The target was a BON domain protein from Planctomycetia, or possibly one domain of it, with this sequence: MLLEASPAATAVAKNEAARAAIDETLVARIERIVRCRTGGRIRDLRVDVSEKRVVISGQTTTYYAKQLVTHAALDEIRDRALTNAIEVQ

The starting design was a 92-residue minibinder: PSLDELVDQLYKAVDEVADAEQKSEVRRLRRVAARFLREVAEEGVPLSPTTIAIDLVWLLKQEFEEFREVLSEFQRFLRRELERERRRERSQ

Predicted starting complex, target first:
Amino acid sequence: MLLEASPAATAVAKNEAARAAIDETLVARIERIVRCRTGGRIRDLRVDVSEKRVVISGQTTTYYAKQLVTHAALDEIRDRALTNAIEVQ
Amino acid sequence: PSLDELVDQLYKAVDEVADAEQKSEVRRLRRVAARFLREVAEEGVPLSPTTIAIDLVWLLKQEFEEFREVLSEFQRFLRRELERERRRERSQ
């Protein structure tokens, strides 16, 4: 008996890796656009992506910058809800 | 309409639906709006009053779930005003 994974187990692992890669790409895209639009005003920026939600967190000093994050992220999101969890200090 | 007029209309719409128990939240809404509007003015961005008001309503919808319905109604009004402005600009 070979020690290789079954074809079904291999296919599941490839599908999970593909989904993880897509989510990482979305995270990177949102991070880049948010940093660009806000001029780097968001400290400790973090983007967390799940199946149905994008959560953006961090800190800033203005509601204006927080609102820029909302608009930048909404332009990139199609099938997921946005939670803007940025704290305005 | 001027930004001040649009903001006054927004405050009136919120006041009309707020009950006595929500007065502290209305005051907080006004403080958040005033701070946002000052920040926009300090940025000096060349945005129309209608565009600024739309951004304000988006912010307030995120910060004040209890007023989401009236804010959404006001947002639809603002979007109609913006479309009228854009049609006039295209015909010039």
């Amino acid at each position: 008996m070979l020690l290789e994974a079954s074809p079904a187990a291999t296919a599941v692992a490839k599908n999970e890796a593909a989904r993880a890669a897509i989510d990482e790409t979305l995270v990177a895209r949102i991070e880049r656009i948010v940093r660009c639009r806000t001029g780097g005003r968001i400290r400790d920026l973090r983007v967390d992506v799940s199946e149905k939600r994008v959560v953006i967190s961090g800190q800033t000093t203005t509601y204006y910058a927080k609102q820029l994050v909302t608009h930048a992220a909404l332009d990139e999101i199609r099938d997921r809800a946005l939670t803007n969890a940025i704290e305005v200090q | 309409p001027s930004l001040d007029e649009l903001v006054d209309q927004l405050y009136k719409a919120v006041d009309e639906v707020a009950d006595a128990e929500q007065k502290s939240e209305v005051r907080r809404l006004r403080r958040v709006a005033a701070r946002f509007l000052r920040e926009v003015a300090e940025e000096g961005v060349p945005l129309s009053p209608t565009t600024i008001a739309i951004d304000l309503v988006w912010l307030l919808k995120q910060e004040f779930e209890e007023f989401r319905e009236v804010l959404s109604e006001f947002q639809r009004f603002l979007r109609r005003e913006l479309e009228r402005e854009r049609r006039r600009e295209r015909s010039q």

The site lay mainly along a target helix carrying Y63, Y64, K66, Q67, T70, H71 and L74. The binder's second helix sat against the two tyrosines, while its third ran from Y63 toward L74. Nothing was measured in a lab, so every structure and outcome here is a computer prediction. Each round mutated the best design so far, which we'll call the incumbent.

Round one paired R35W with D55T. The binder's R35 had packed on target Y63 and hydrogen-bonded to the backbone of T61 and Q89, while its D55 had bonded to target Q67 and H71. Relative to the incumbent, the pair was predicted to bind far worse. The model could not place the variant reliably. A bulky indole or a branched threonine may have fitted poorly, but either could have been responsible.

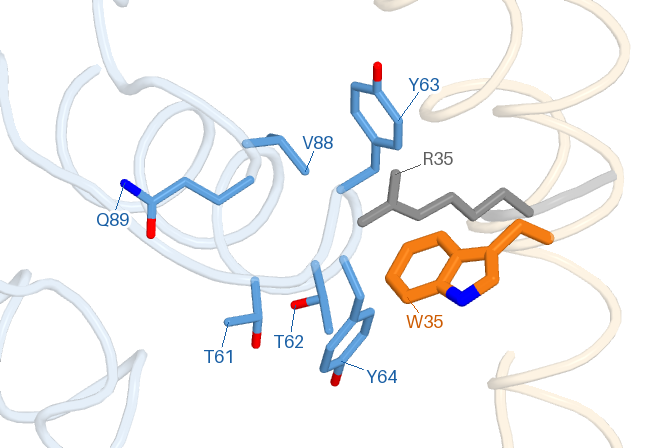
R35W laid onto the incumbent's pose near target T61, Y63 and Q89, with the old side chain gray, the new one orange and target residues blue. Dashes in these pictures mark polar contacts in a single prediction; the discussion ignores those that don't recur across predictions.

Round two tried Q62S, at a binder glutamine that had hydrogen-bonded to target Q67 and T70. With serine installed, the binder was predicted to be superior, and it became the incumbent. S62 bonded to target K66 instead, and its neighbors gained packing: W58 on target T70, L59 on K66, and E63 on Y63. The shorter side chain probably let the helices settle closer together.

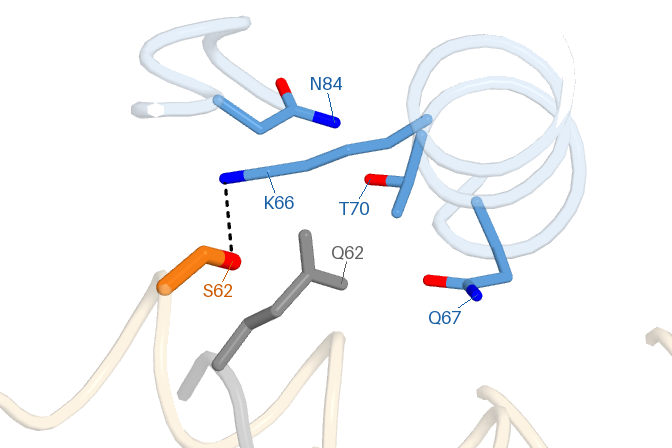
Q62S beside target K66, Q67 and T70.

Round three combined E43L, D55L and L59Y. The binder's E43 had rested on target Y64, D55 had bonded to Q67 and H71, and L59 had packed on Y63 and K66. For this variant, predicted binding deteriorated sharply, with no dependable pose. Leucine cannot make aspartate's side-chain hydrogen bonds, and tyrosine may have crowded position 59, though the effects could not be separated.

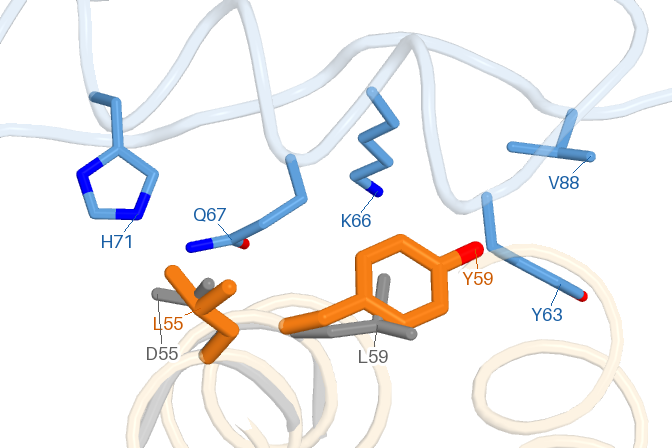
D55L and L59Y laid onto the incumbent's pose near target Y63, K66, Q67 and H71.

Round four brought F36D, E39N and E43D. The binder's F36 had packed on target Y63, Y64 and Q67. Its E39 had packed on T62 and Y63 and bonded to the backbone of both tyrosines, and its E43 had touched Y64. The model said these mutations greatly weakened the interface. It found no convincing arrangement, plausibly because a charge had replaced an aromatic ring and both glutamates had lost reach.

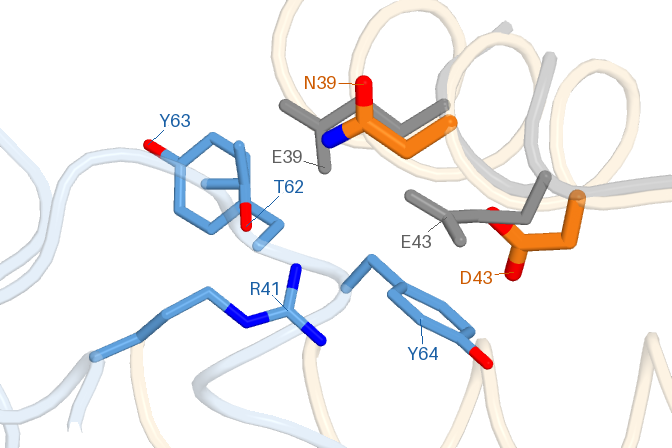
E39N and E43D laid onto the incumbent's pose near target R41, T62, Y63 and Y64.

Round five made E39R alone, changing the glutamate that held the backbone of target Y63 and Y64. The variant was predicted to underperform the incumbent by a wide margin, and its position on the target became uncertain. Those tyrosines begin a helix, where backbone NH groups typically lack partners. A carboxylate can accept their hydrogen bonds, whereas arginine's side chain is a donor, which likely explains the loss.

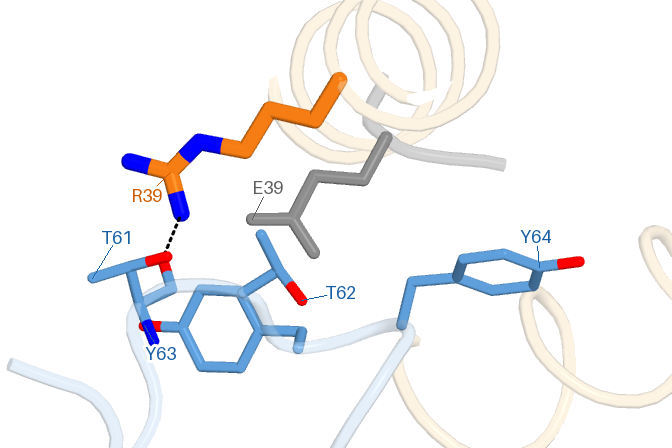
E39R beside target T62, Y63 and Y64.

Round six tried F36A, L59F and E63Y. The binder's F36 and L59 had flanked target Y63, and its E63 had packed on that ring and formed a salt bridge with target K66. The computed call was far worse, without a trustworthy pose. Losing a ring at 36, adding bulk at 59 and removing the charge at 63 were all possible causes.

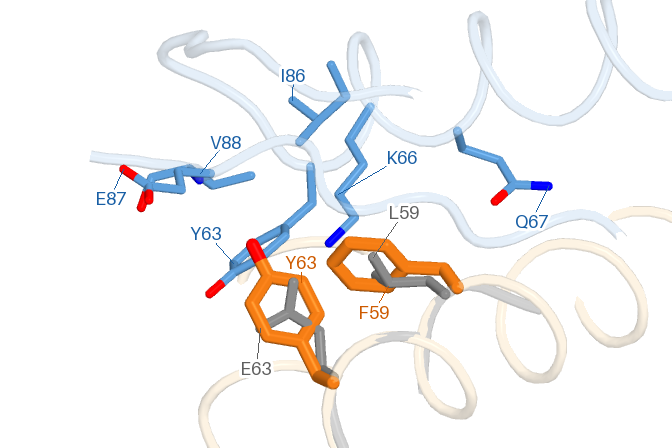
L59F and E63Y laid onto the incumbent's pose near target Y63, K66 and Q67.

Round seven paired R35T with D55N. The binder's R35 had packed on target Y63 and bonded to the T61 backbone, while D55 had packed on and bonded to Q67 and H71. Relative to the incumbent, the pair was predicted to bind better, and both mutations were carried forward. T35 kept only the Y63 packing, N55 kept only the Q67 contacts, and the binder's V40 came to rest on target Y64. Hydrogen bonds had been lost, so the contacts did not clearly explain the gain, and neither mutation could take sole credit.

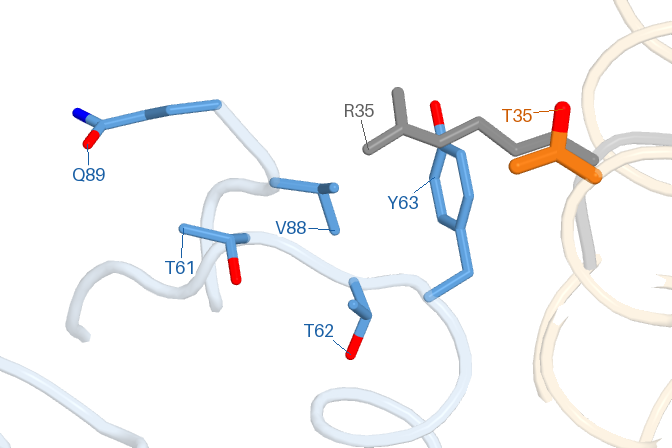
R35T beside target T61, Y63 and Q89.

Round eight combined V40A and L59G. The binder's V40 had touched target Y64, and L59 had packed on Y63 and K66, with a backbone hydrogen bond to Q67. With these installed, the binder was predicted to be far inferior, and no reliable complex emerged. Both mutations stripped away nonpolar surface, and glycine may also have loosened the helix.

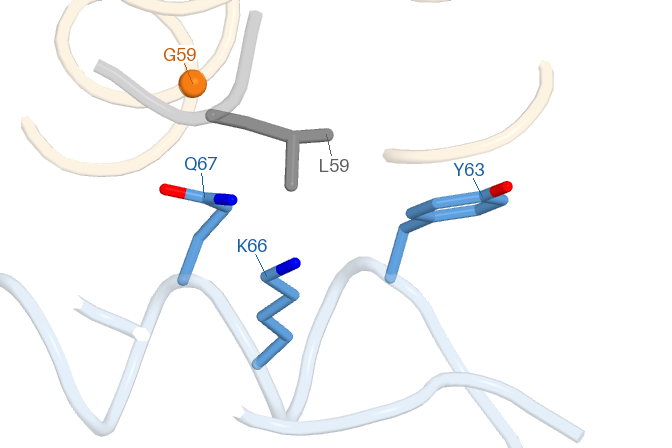
L59G beside target Y63, K66 and Q67.

Round nine brought V32M, V40L and E43L. The binder's valines had packed on target Y63 and Y64 respectively, while E43 had touched Y64 and formed a salt bridge with target R41. For this variant, predicted binding fell steeply, leaving the pose unresolved. Larger side chains may have crowded the tyrosines, and the charge at 43 was gone too, so the cause stayed open.

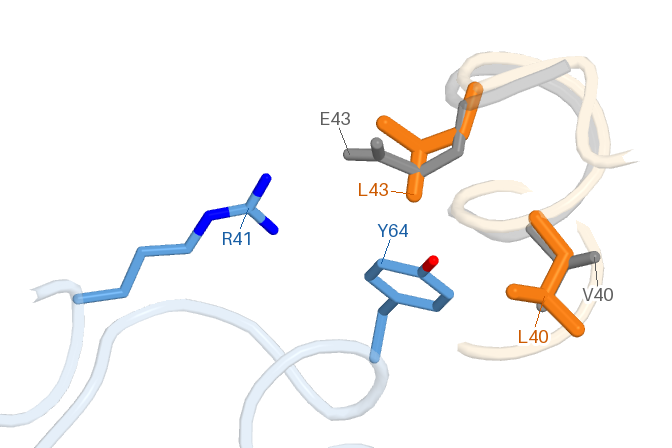
E43L and V40L laid onto the incumbent's pose near target R41 and Y64.

Round ten tried E43R, V45H and N55S. The binder's E43 had contacted target R41 and Y64, V45 in the following loop had only grazed Y64, and N55 had packed on and bonded to Q67. The model said the trio strengthened the interface, making this the incumbent. R43 gave up the salt bridge but stayed on Y64, and H45 both packed on and hydrogen-bonded to that tyrosine. S55 bonded to target Q67 and H71. Binder L59 traded its backbone bond to Q67 for packing, while binder E63 left target Y63. The new contacts at 45 and 55 plausibly helped, though no mutation was isolated.

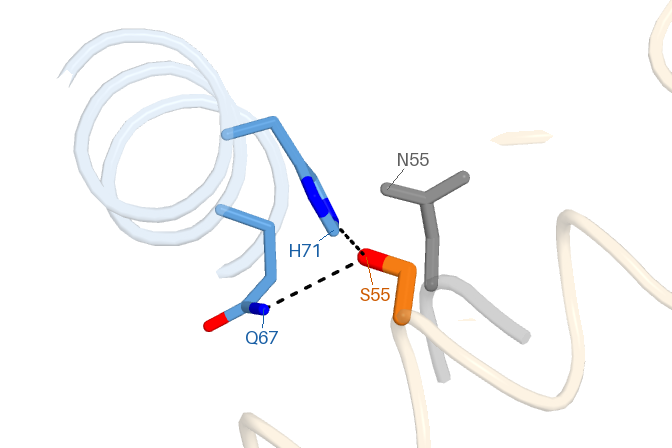
N55S beside target Q67 and H71.

Round eleven combined T35M, R43M and W58Y. The binder's T35 had packed on target Y63, R43 on Y64, and W58 on T70 and L74. The variant was predicted to underperform the incumbent badly, and could not be positioned with confidence. Tyrosine may have covered the T70 and L74 patch less well than tryptophan, but either methionine could also have contributed.

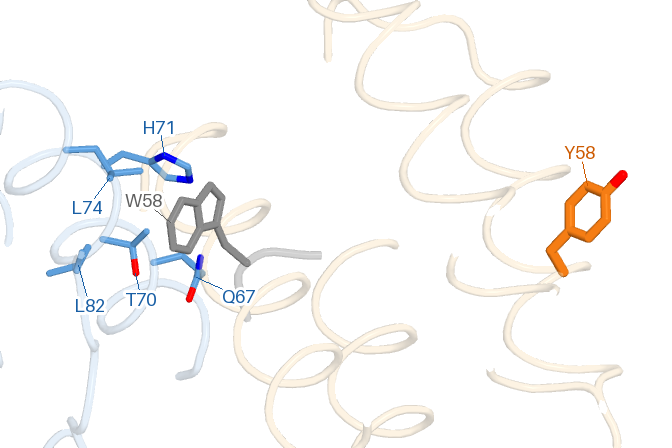
W58Y laid onto the incumbent's pose near target T70, H71 and L74.

Round twelve made L59N, at the binder leucine nestled against target Y63, K66 and Q67. The computed call was far worse, with no settled binding mode. Asparagine is close to leucine in size, so polarity was the likely problem. An aromatic ring and the carbon stretches of lysine and glutamine make poor surroundings for a buried amide.

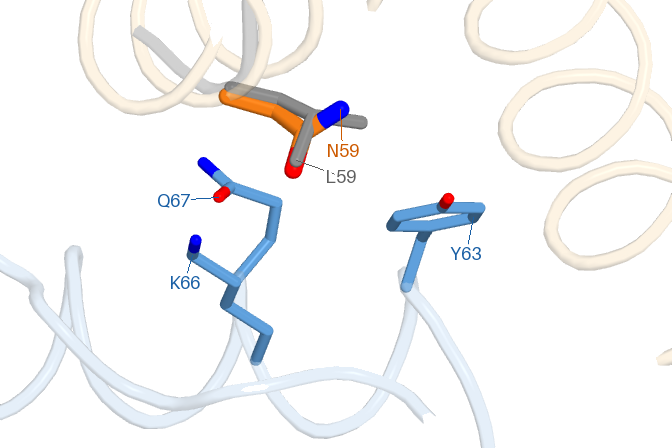
L59N laid onto the incumbent's pose near target Y63, K66 and Q67.

Round thirteen paired E39H with S62E. The binder's E39 had packed on target T62, Y63 and Y64 and held the tyrosines' backbone, while its S62 had bonded to target K66. Relative to the incumbent, the pair was predicted to bind much more weakly, and the model lost the pose. Histidine removed the carboxylate at 39, and glutamate restored glutamine-like bulk at 62. Either might have hurt.

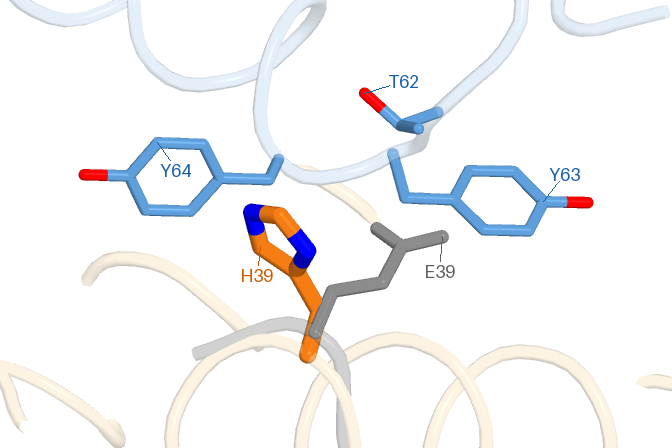
E39H laid onto the incumbent's pose near target T62, Y63 and Y64.

Round fourteen tried L59H, again where leucine had packed on target Y63, K66 and Q67. With histidine installed, the binder was expected to be greatly inferior, and its placement was unreliable. A flat, polar ring probably matched this niche in neither shape nor chemistry.

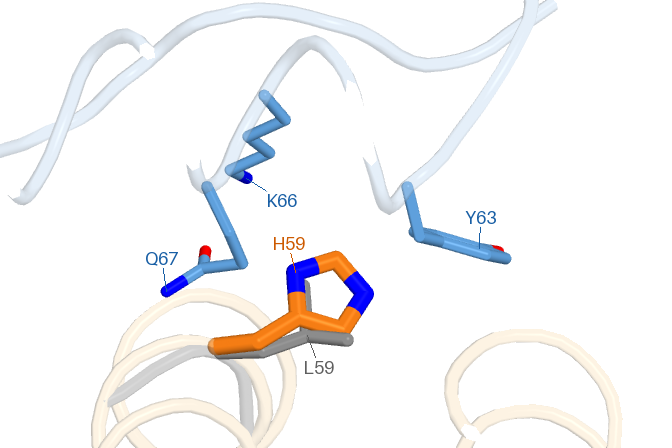
L59H laid onto the incumbent's pose near target Y63, K66 and Q67.

Round fifteen combined T35F and L59Y. Both original binder residues had touched target Y63, with L59 also reaching K66 and Q67. For this variant, predicted binding deteriorated severely, and no credible complex appeared. Extra rings might have stacked with the tyrosine, but there may have been no room for one or both.

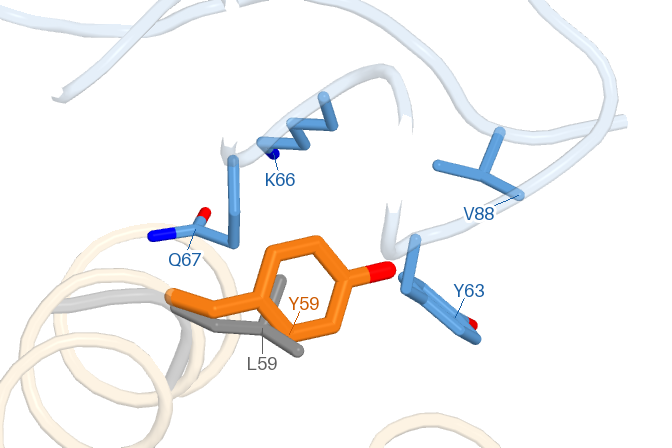
L59Y laid onto the incumbent's pose near target Y63, K66 and Q67.

Round sixteen made E39H by itself, replacing the glutamate bonded to the backbone of target Y63 and Y64. The model said this greatly weakened the interface, and again offered no firm pose. So E39H alone could account for round thirteen, leaving S62E unjudged. Histidine presumably lacked the charge and geometry to cap the target helix.

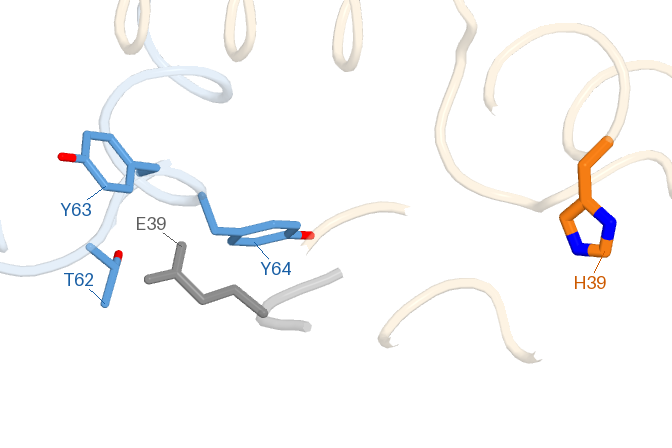
E39H alone, laid onto the incumbent's pose near target T62, Y63 and Y64.

Round seventeen paired Q9R with R43E. The binder's Q9, on its first helix, had made no lasting target contact, and R43 had packed on target Y64. The variant was predicted to perform about like the incumbent, which stayed in place. R9 made no steady contact either, and E43 packed on Y64, though binder H45 lost its packing there. The sign of the charge at 43 apparently mattered little, suggesting that round ten owed more to its other mutations.

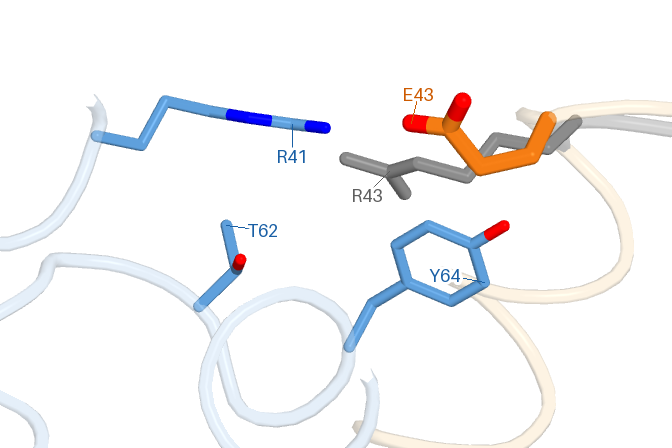
R43E beside target R41, T62 and Y64.

Round eighteen brought V32R, E39A and L59I. The binder's V32 had packed on target Y63, E39 had held the tyrosines' backbone, and L59 had packed on Y63, K66 and Q67. The computed call was far worse, with no dependable placement. Losing the carboxylate may have been enough, so this said little about arginine at 32 or isoleucine at 59.

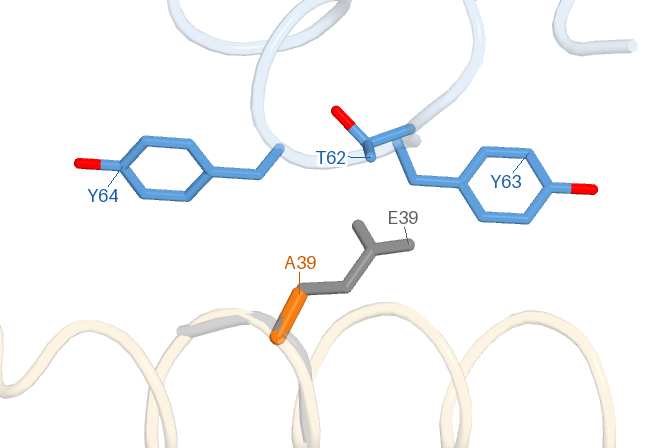
E39A laid onto the incumbent's pose near target T62, Y63 and Y64.

That left the design from round ten as the overall best. It differed from the start by R35T, E43R, V45H, D55S and Q62S, and was predicted to bind far better, with a confidently modelled interface.

Its sequence was: PSLDELVDQLYKAVDEVADAEQKSEVRRLRRVAATFLREVAERGHPLSPTTIAISLVWLLKSEFEEFREVLSEFQRFLRRELERERRRERSQ

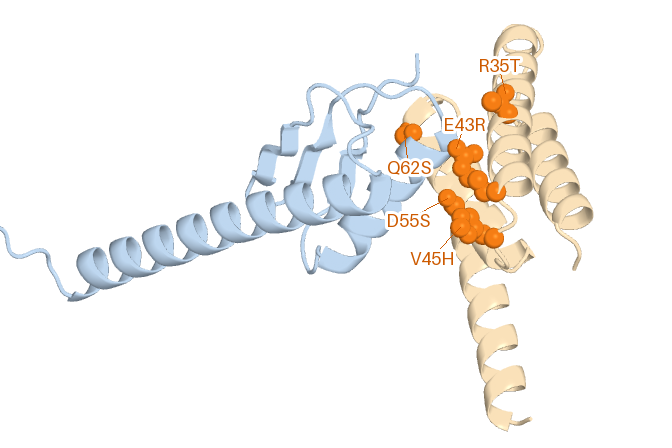
The final complex, with the target pale blue, the binder pale orange and the side chains that differ from the start as orange spheres.

So what did this target want? Above all, the predictions favored glutamate at binder position 39, accepting hydrogen bonds from the backbone of target Y63 and Y64, and leucine at 59, packed against Y63, K66 and Q67. Every variant that changed either was predicted to be far worse, including single mutations at each.

They also favored small polar residues on the binder's third helix: serine at 62 facing target K66, the one gain traced to a single mutation, and serine at 55 facing Q67 and H71. Around the target tyrosines, the favored design had V32, T35, F36, V40 and H45, with a long side chain of either charge at 43. Binder W58 covered target T70 and L74, and binder E63 paired with K66. Support for position 55 and these other residues was less direct, since they changed only in combinations.

The predictions argued for avoiding arginine or histidine at 39 and polar residues at 59, and, more tentatively, for keeping extra bulk away from the target's tyrosines.